The starting design was a 114-residue nanobody directed at the Swiss Army Knife 2H phosphoesterase domain-containing protein from Thalassotalea. All structures and binding effects described here were computed, and none was measured.

Target sequence: MTYRLLSATLTALIVLTSYSVIGQVKTQTHSQEQEQPIARALKDNSEKVFSISEDKNFSHWLTIKPVELKDNSGLVYLGGRISQAQVDKYLAQMKTHLGDDYDTFRQNQGARDHYSFHLTLINPYEYQTIDTSKLDLAKGIAVELLGLGRVSNDKHTAYYVVAHSPEGQYFRQQVKLGHKDFHVTLGFNQSDVYDRGKGRDTLLKN

Starting nanobody: QVQLQESGGGLVQAGGSLRLSCAASGSISSSNLMGWYRQAPGKQREFVAISNLGTPNYAGSVKGRFTISRDNAKNTVYLQMNSLEPEDTAVYYCNVYKLEFPYWGQGTQVTVSA

In silico complex, binder last:
């Protein structure tokens, strides 16, 4: 097991000015150029990045308890609460990528999610379709947080922790739902990205 | 991208029946949820029925009267509406959920006269 190697992965300093619609000058994430969010999104969506599995210092297992949550329009869904301590290292990595824009991305997620973190097991529209008596809400669900991911569409960029959970997929199968890219949203520029996959292929290198 | 087109709405007397159809174009699979919502004037859009990989689910107000079915080969979902009541008058919207994003049709009017 070679994951201990380890930690020293990144220290790129990103010096950024203001968030005023990302007048951000490209900064130095190891010659990986920081582009406007839309350009980064297009670039990231075209890259199939294999590999973060070899850096075990960025992954760890936790257990979530399924609970009913509500989104900002009052729709009920099922998810698990995630503490900030459980995502701190991904937040630090996110700050390195975003520089001065970090606070804006974090504030937008905080405002949406009431300054807390969660993993969605069953989203609000799916929740309307299911027979909840088929679910064991008392049993914890093991989740592996794999690393920081990023995705963009034409207008928005989101950062999140990519999560792996065979038990979570099984949980969904009990109510006849398909595969879900589990994740923990950490931040976005104005709005989350809902129309792109957030699986392992979106993990950032390092 | 997904595009949805509803059809089959119209005017019907109470006790009558209508069958709505919704054809989806674009990239969807049988695991994507398809369903029906409705919105009466001055009210919020409300859930009617949804079809997924398992047993369909219905709003309580329509259970036993409405039946959703799906033809995955045509990417089309149907809503058979029987024993219609004036309270069923609304614009009916088809929906498909892909990833985390709901796609909506433009709606079809159903009017049930007393």
């Amino acid at each position: 097991m070679t994951y201990r190697l380890l930690s020293a992965t990144l220290t790129a300093l990103i010096v950024l000015t203001s968030y005023s619609v990302i007048g951000q000058v490209k900064t130095q994430t190891h010659s990986q150029e920081q582009e406007q969010p839309i350009a980064r999104a297009l670039k990231d969506n075209s890259e199939k990045v294999f590999s973060i599995s070899e850096d075990k210092n960025f992954s760890h297992w936790l257990t979530i308890k399924p609970v009913e949550l509500k989104d900002n329009s009052g729709l009920v869904y099922l998810g698990g609460r995630i503490s900030q301590a459980q995502v701190d290292k991904y937040l630090a990595q996110m700050k390195t990528h975003l520089g001065d824009d970090y606070d804006t991305f974090r504030q937008n997620q905080g405002a949406r999610d009431h300054y807390s973190f969660h993993l969605t097991l069953i989203n609000p529209y799916e929740y309307q379709t299911i027979d909840t008596s088929k679910l064991d809400l008392a049993k914890g669900i093991a989740v592996e947080l794999l690393g920081l991911g990023r995705v963009s569409n034409d207008k928005h960029t989101a950062y999140y922790v990519v999560a792996h959970s065979p038990e979570g997929q099984y949980f969904r199968q009990q109510v006849k739902l398909g595969h879900k890219d589990f994740h923990v949203t950490l931040g976005f520029n104005q709005s989350d990205v809902y129309d792109r996959g957030k699986g392992r292929d979106t993990l950032l290198k390092n | 991208q997904v595009q949805l087109q509803e059809s089959g709405g119209g005017l019907v007397q109470a006790g009558g029946s209508l069958r709505l159809s919704c054809a989806a174009s674009g990239s969807i699979s049988s695991s994507n949820l398809m369903g029906w919502y409705r919105q009466a004037p001055g009210k919020q859009r409300e859930f009617v029925a949804i079809s997924n990989l398992g047993t369909p689910n219905y709003a309580g107000s329509v259970k036993g009267r409405f039946t959703i079915s799906r033809d995955n080969a045509k990417n089309t979902v149907y809503l058979q509406m029987n024993s219609l009541e004036p309270e069923d008058t609304a614009v009916y919207y088809c929906n498909v959920y892909k990833l985390e994003f709901p796609y909506w049709g433009q709606g079809t009017q159903v009017t049930v006269s007393a």

Numbering runs sequentially along each chain, with no antibody scheme. The nanobody's CDR3 lay across the target's N123, Y125 and Y194–R196 loop, with binder E100 forming a salt bridge to target K180. Binder L33 in CDR1 and I50, N52 and N57 in CDR2 met the target helix carrying E126, Q128 and T129.

## Round 1: I50F+Y97T+P102G+Y103K

With I50F+Y97T+P102G+Y103K, predicted binding was weaker than for the starting design. Binder Y97 had hydrogen-bonded to target N123 and joined binder P102 against target Y125, while I50 rested on target T129 and Y103 grazed target D195. Threonine and glycine offer Y125 less surface, a possible cost, but the variant could not be placed reliably and no single replacement can be blamed.

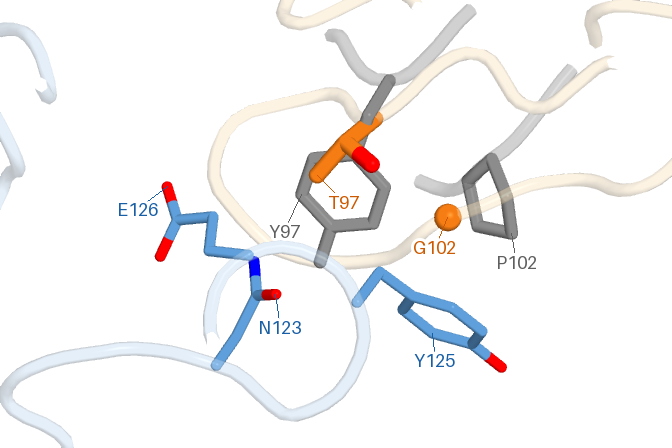
Y97T and P102G near target N123, Y125 and E126, with old side chains gray, new ones orange and target residues blue. The close-ups each come from a single predicted structure, whose polar contacts are dashed; the text follows the consensus of the predictions, so the two can differ.

## Round 2: L53Y+G54P

L53Y+G54P was computed to be unfavorable. Both CDR2 positions had only brushed target K176, and the variant had no dependable pose. Proline cannot adopt many of the backbone angles open to glycine, so it may have distorted the turn, though the bulkier tyrosine could also have been responsible.

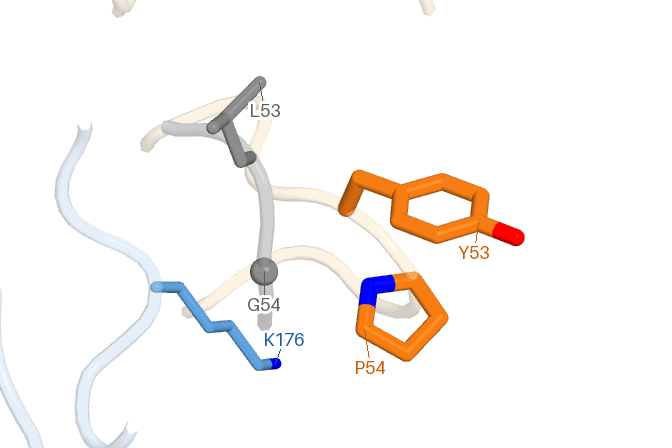
L53Y and G54P beside target K176.

## Round 3: G54F+L99R+E100L+F101N

The modelled interaction got weaker with G54F+L99R+E100L+F101N. Binder E100 had paired with target K180 and hydrogen-bonded to target N123, and a leucine side chain can do neither. Binder L99 and F101 had leaned on the target's Y194–R196 loop, with G54 at the edge of target K176. No trustworthy pose emerged, so lost polar contacts are only one candidate explanation.

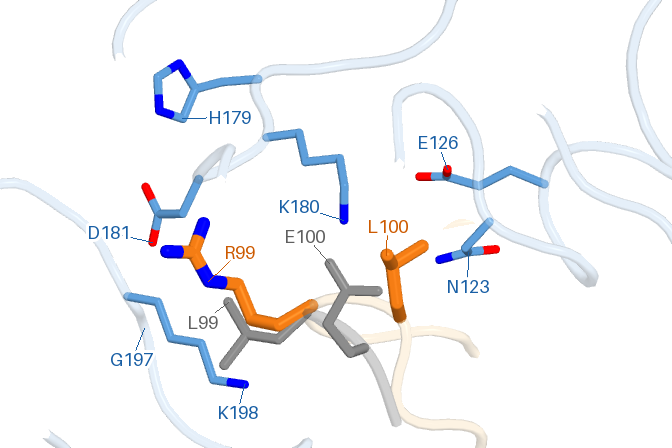
E100L and L99R laid onto the earlier pose, near target N123, K180, G197 and K198.

## Round 4: N57L

N57L on its own made predicted binding weaker. Binder N57 had hydrogen-bonded to the backbone of target Q128 and rested against target T129. Leucine is similar in size but lacks the amide. Although the new pose was uncertain, this suggests that the hydrogen bond mattered more than simply filling the space.

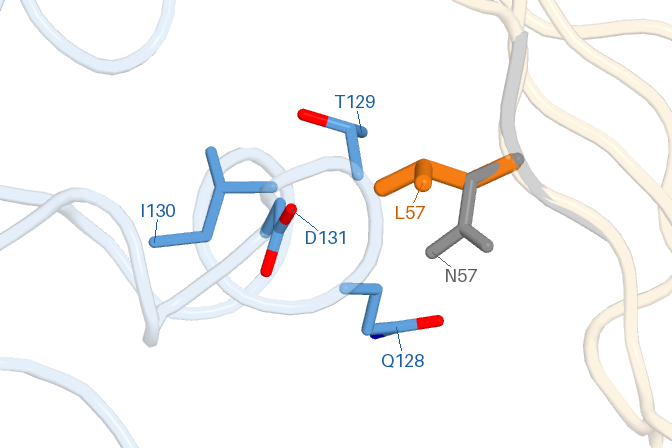
N57L laid onto the earlier pose, beside target Q128, T129 and I130.

## Round 5: L33S+N57L

For L33S+N57L, the computed effect was unfavorable. Binder L33 had packed against target E126, which the short serine would struggle to reach, and the amide at binder position 57 was again missing. With no reliable pose, and N57L already unfavorable alone, little could be learned about the serine.

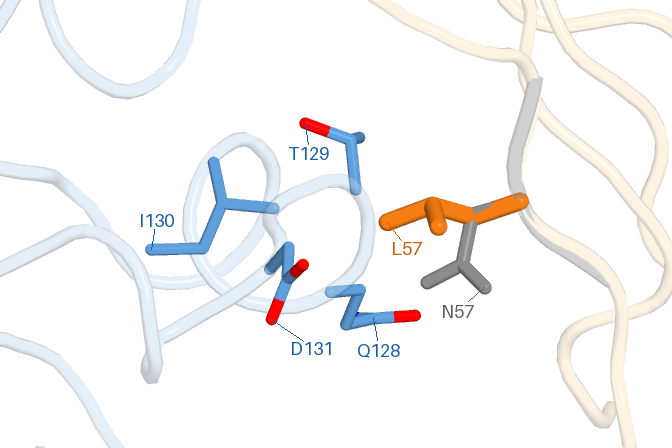
N57L laid onto the earlier pose, near target Q128, T129 and D131.

## Round 6: F101K

F101K made the modelled interaction much stronger, and this variant became the best design so far. Binder F101 had packed against target Y194 and D195, whereas the lysine only skimmed Y194. The nanobody shifted, bringing its L33 onto target L177 and switching its E100 salt bridge from target K180 to K198.

Lysine could suit the acidic neighborhood of target D195, but no salt bridge between them appeared. Its own contacts did not explain the gain, which may have come from letting the whole binder settle differently.

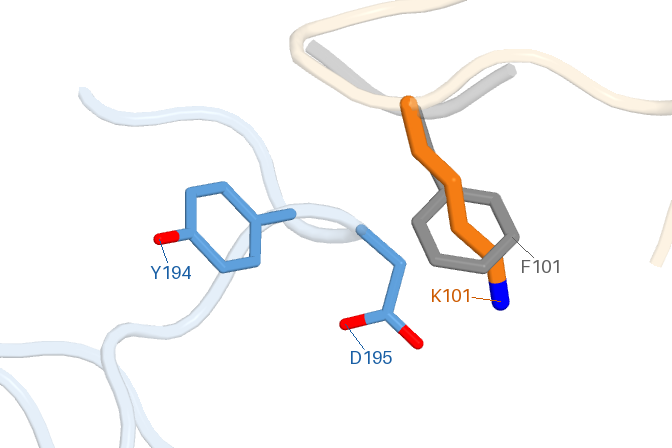
F101K beside target Y194 and D195.

## Round 7: S30D+N52T+N57Y+P102E

Predicted binding was much weaker after S30D+N52T+N57Y+P102E. In the F101K design, binder N57 had hydrogen-bonded to the backbone of target T129, N52 had lain against target K176 and P102 against target Y125, while S30 had no stable contact. The variant's placement was unresolved. Losing the amide at 57 or the proline ring could have hurt, but the effects could not be separated.

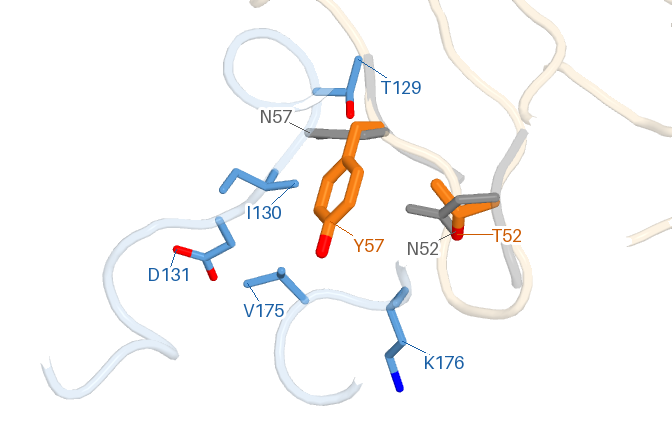
N57Y and N52T laid onto the earlier pose, near target T129, V175 and K176.

## Round 8: L33V+N57L+L99Y+E100L

L33V+N57L+L99Y+E100L was computed to be strongly unfavorable. It removed the binder side chains that had bonded to the target's T129 backbone and K198. It also shortened binder L33, which had touched target E126 and L177, and enlarged L99, which had sat on target D195 and R196. No credible pose was found, but putting leucines opposite polar partners was a plausible cause.

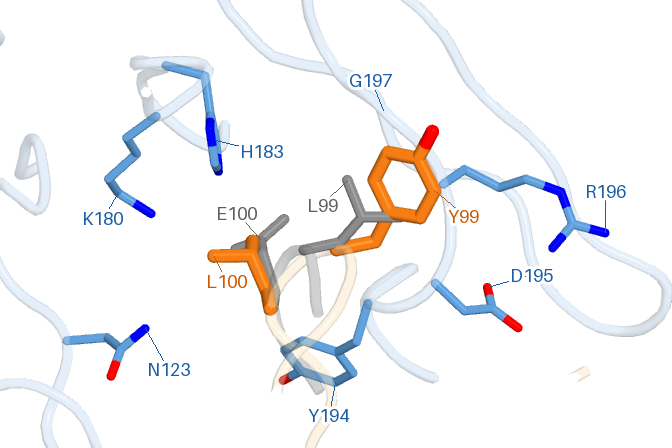
E100L and L99Y laid onto the earlier pose, near target K180, Y194, D195 and R196.

## Round 9: S31E+N52T+K101G+P102D

With S31E+N52T+K101G+P102D, the modelled interaction got much weaker. Binder P102 had packed on target Y125 and N52 on target K176, whereas K101 had little contact and S31 none that persisted. The variant could not be positioned with confidence. Glycine followed by aspartate may have loosened CDR3 and made it too acidic near target D195.

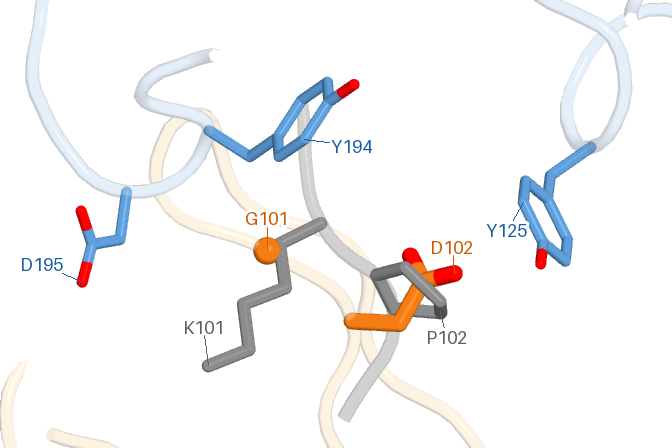
P102D and K101G laid onto the earlier pose, near target Y125, Y194 and D195.

## Round 10: G54L+Y97I

G54L+Y97I gave much stronger predicted binding and was carried forward. Binder L54 packed against target K176, which glycine had hardly reached; the hydrocarbon stem of a lysine is a reasonable partner for leucine. Binder I97 gave up the tyrosine's hydrogen bond to target N123 and packed on target Y125 and E126.

As the pose moved, binder E100 and the backbone of L99 hydrogen-bonded to target N123, and binder N57 to target K176. Binder L33 lost its packing, and E100 its bridge to target K198. The smaller residue at 97 may have let CDR3 reseat, but the credit belongs to the pair.

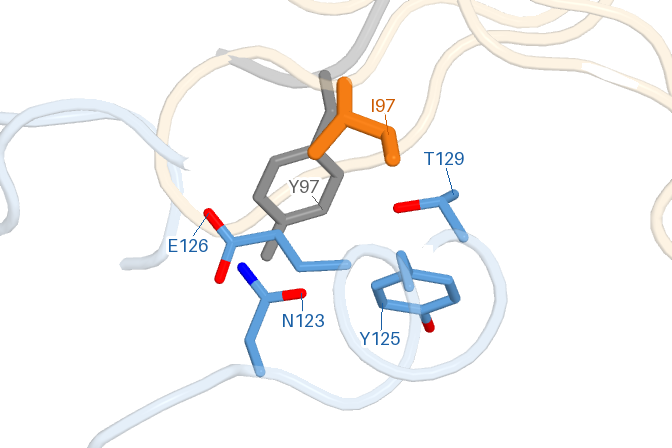
Y97I among target N123, Y125, E126 and T129.

## Round 11: N52T

N52T alone was computed to be favorable and joined the best design so far. Both the old and new binder residues packed against target K176, so the contacts offered no clear explanation. Threonine's branched side chain may have fitted better or steadied CDR2. Its presence in rounds 7 and 9 showed how a combination can hide a replacement that is useful in another setting.

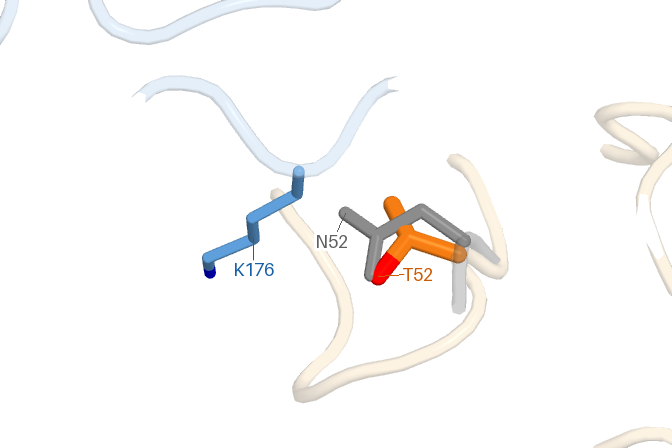
N52T beside target K176.

## Round 12: I50Y+L99F+P102T+Y103L

Predicted binding became much weaker with I50Y+L99F+P102T+Y103L. Binder Y50 and T102 still met target T129 and Y125, respectively, while L103 lost a marginal contact with target D195. Binder F99 extended its packing to target G197 but lost the backbone hydrogen bond to target N123.

The pose shifted, also separating binder L54 from target K176 and breaking E100's bond to target N123. The larger rings may have pushed the binder out of register.

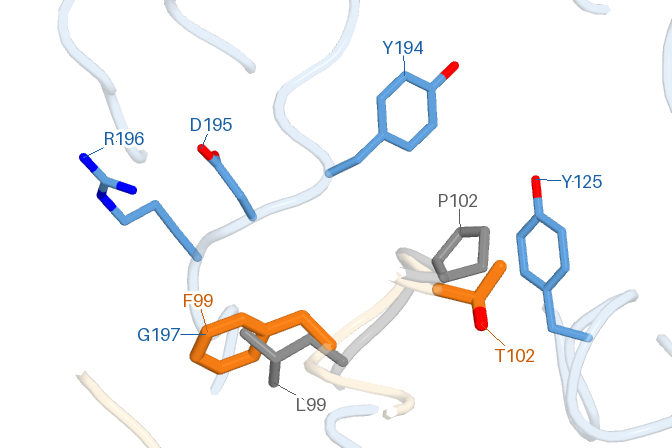
L99F and P102T near target Y125, D195, R196 and G197.

## Round 13: N57F+I97N

The computed effect of N57F+I97N was strongly unfavorable. Binder F57 rested on target T129 but could not reproduce the asparagine's hydrogen bonds to that residue's backbone and to target K176. Binder N97 kept target Y125, lost E126 and touched L10.

The nanobody moved, gaining framework contacts with target G74, L75 and Y125 while its T52 and L54 left target K176. A nonpolar residue at a hydrogen-bonding site and a polar one at a packing site could each have contributed.

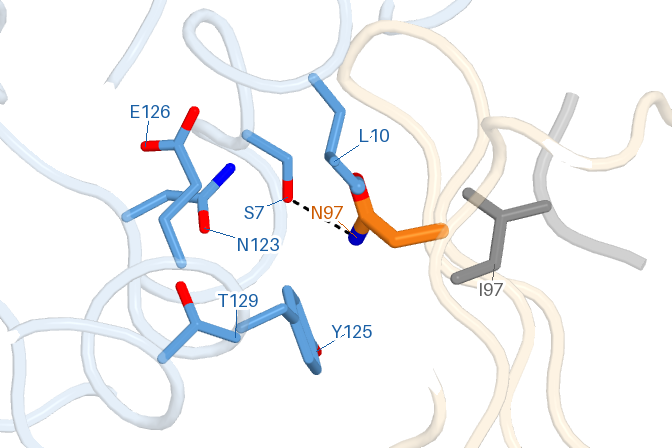
I97N near target L10, N123, Y125 and E126.

## Round 14: I28V

I28V left predicted binding essentially unchanged and was not kept. Neither residue at this CDR1 position made a lasting contact with the target. The pose shifted, but trimming one carbon away from the interface apparently mattered little.

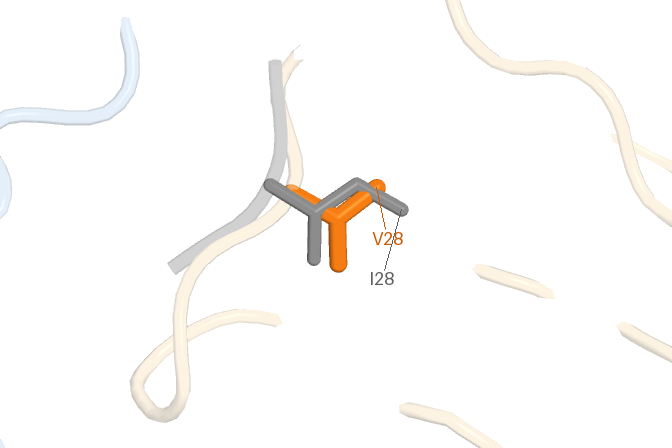
I28V with the old binder laid onto the new pose and no target residue close enough to draw.

## Round 15: S30V+N32D+T55G+P56A

The modelled interaction got stronger with S30V+N32D+T55G+P56A, which became the best design so far. Binder positions 30 and 32 had no stable target contact before or after. Binder G55 lost the threonine's hydrogen bonds to target K176, but the backbone of A56 gained one.

Binder T52 now bonded to the target's K176 backbone, L54 reached target Q173, and N57 exchanged its bond to K176 for one to the target's V175 backbone. Glycine and alanine may have freed CDR2 to fit more closely, although none of these replacements was isolated.

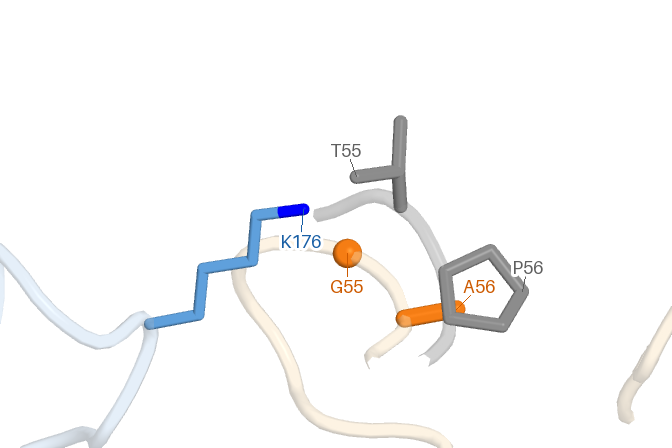
T55G and P56A beside target K176.

## Round 16: L33W+A56T+N57Y+P102E

L33W+A56T+N57Y+P102E made predicted binding much weaker. Binder N57 had bonded to the backbones of target T129 and V175, A56 to target K176, and P102 had packed on target Y125. Binder L33 had only lightly touched the target. With no convincing pose to inspect, crowding by the large rings and loss of the amide remained possibilities.

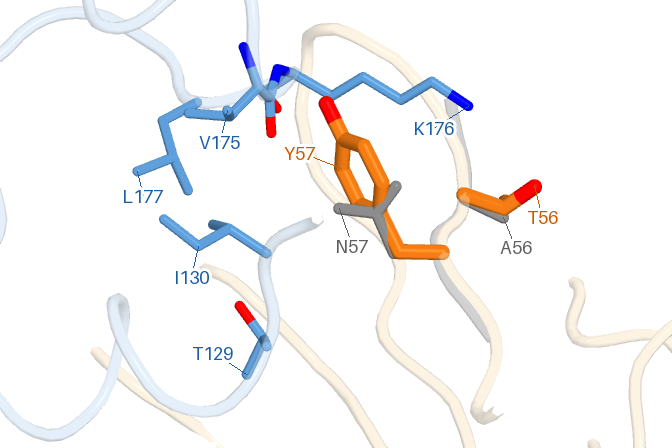
N57Y and A56T laid onto the earlier pose, near target T129, V175 and K176.

## Round 17: A56Y

A56Y was computed to be roughly neutral and was not adopted. Binder position 56 kept its hydrogen bond to target K176, as expected for a bond made by the backbone. The ring added no contact, and the pose shifted enough for binder N57 to lose its bond to target V175.

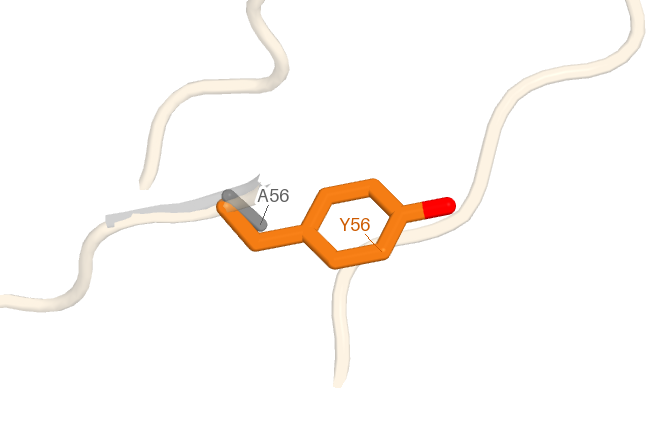
A56Y, with no target residue close enough to draw.

## What the predictions favored

The best design overall came from round 15 and carried S30V+N32D+N52T+G54L+T55G+P56A+Y97I+F101K. Its predicted binding was much stronger than the starting design's, and its interface was modelled with confidence.

Final nanobody: QVQLQESGGGLVQAGGSLRLSCAASGSISVSDLMGWYRQAPGKQREFVAISTLLGANYAGSVKGRFTISRDNAKNTVYLQMNSLEPEDTAVYYCNVIKLEKPYWGQGTQVTVSA

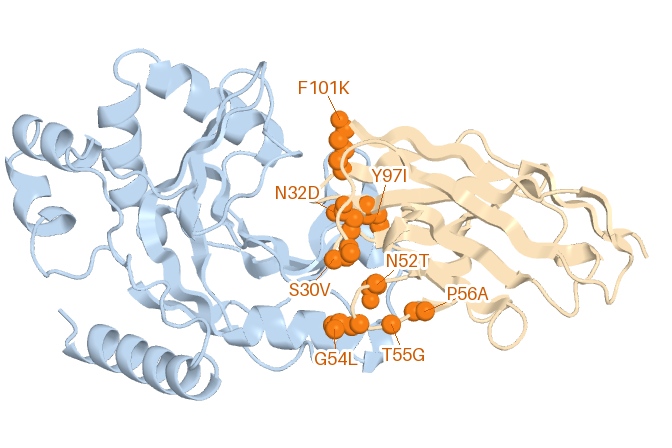
The final complex, with the target pale blue, the binder pale orange and side chains that differ from the start as orange spheres.

Around the target's Q173–K176 stretch, the predictions favored threonine at binder position 52, leucine at 54 and a backbone at 56 able to hydrogen-bond to K176. Asparagine at 57 bridged the backbones of target T129 and V175. Every variant with leucine, phenylalanine or tyrosine there had weaker predicted binding, although only leucine was tried alone.

Along the target's Y125–T129 helix, the favored design used compact nonpolar side chains at binder I50, I97 and P102. Framework F47 added packing on target T129, and Y37 a hydrogen bond to target Q128. At the target's Y194–R196 loop, binder L99 supplied packing while its backbone bonded to target N123. Binder E100 bonded to the Y194 backbone and, in the final pose, again paired with target K180. Lysine was clearly preferred to phenylalanine at binder position 101, despite making less contact.

The predictions argued most directly against losing the binder's N57 amide. They also cautioned against removing the E100 charge, replacing P102 or putting rings at 50 and 99, though those changes were only seen in combinations.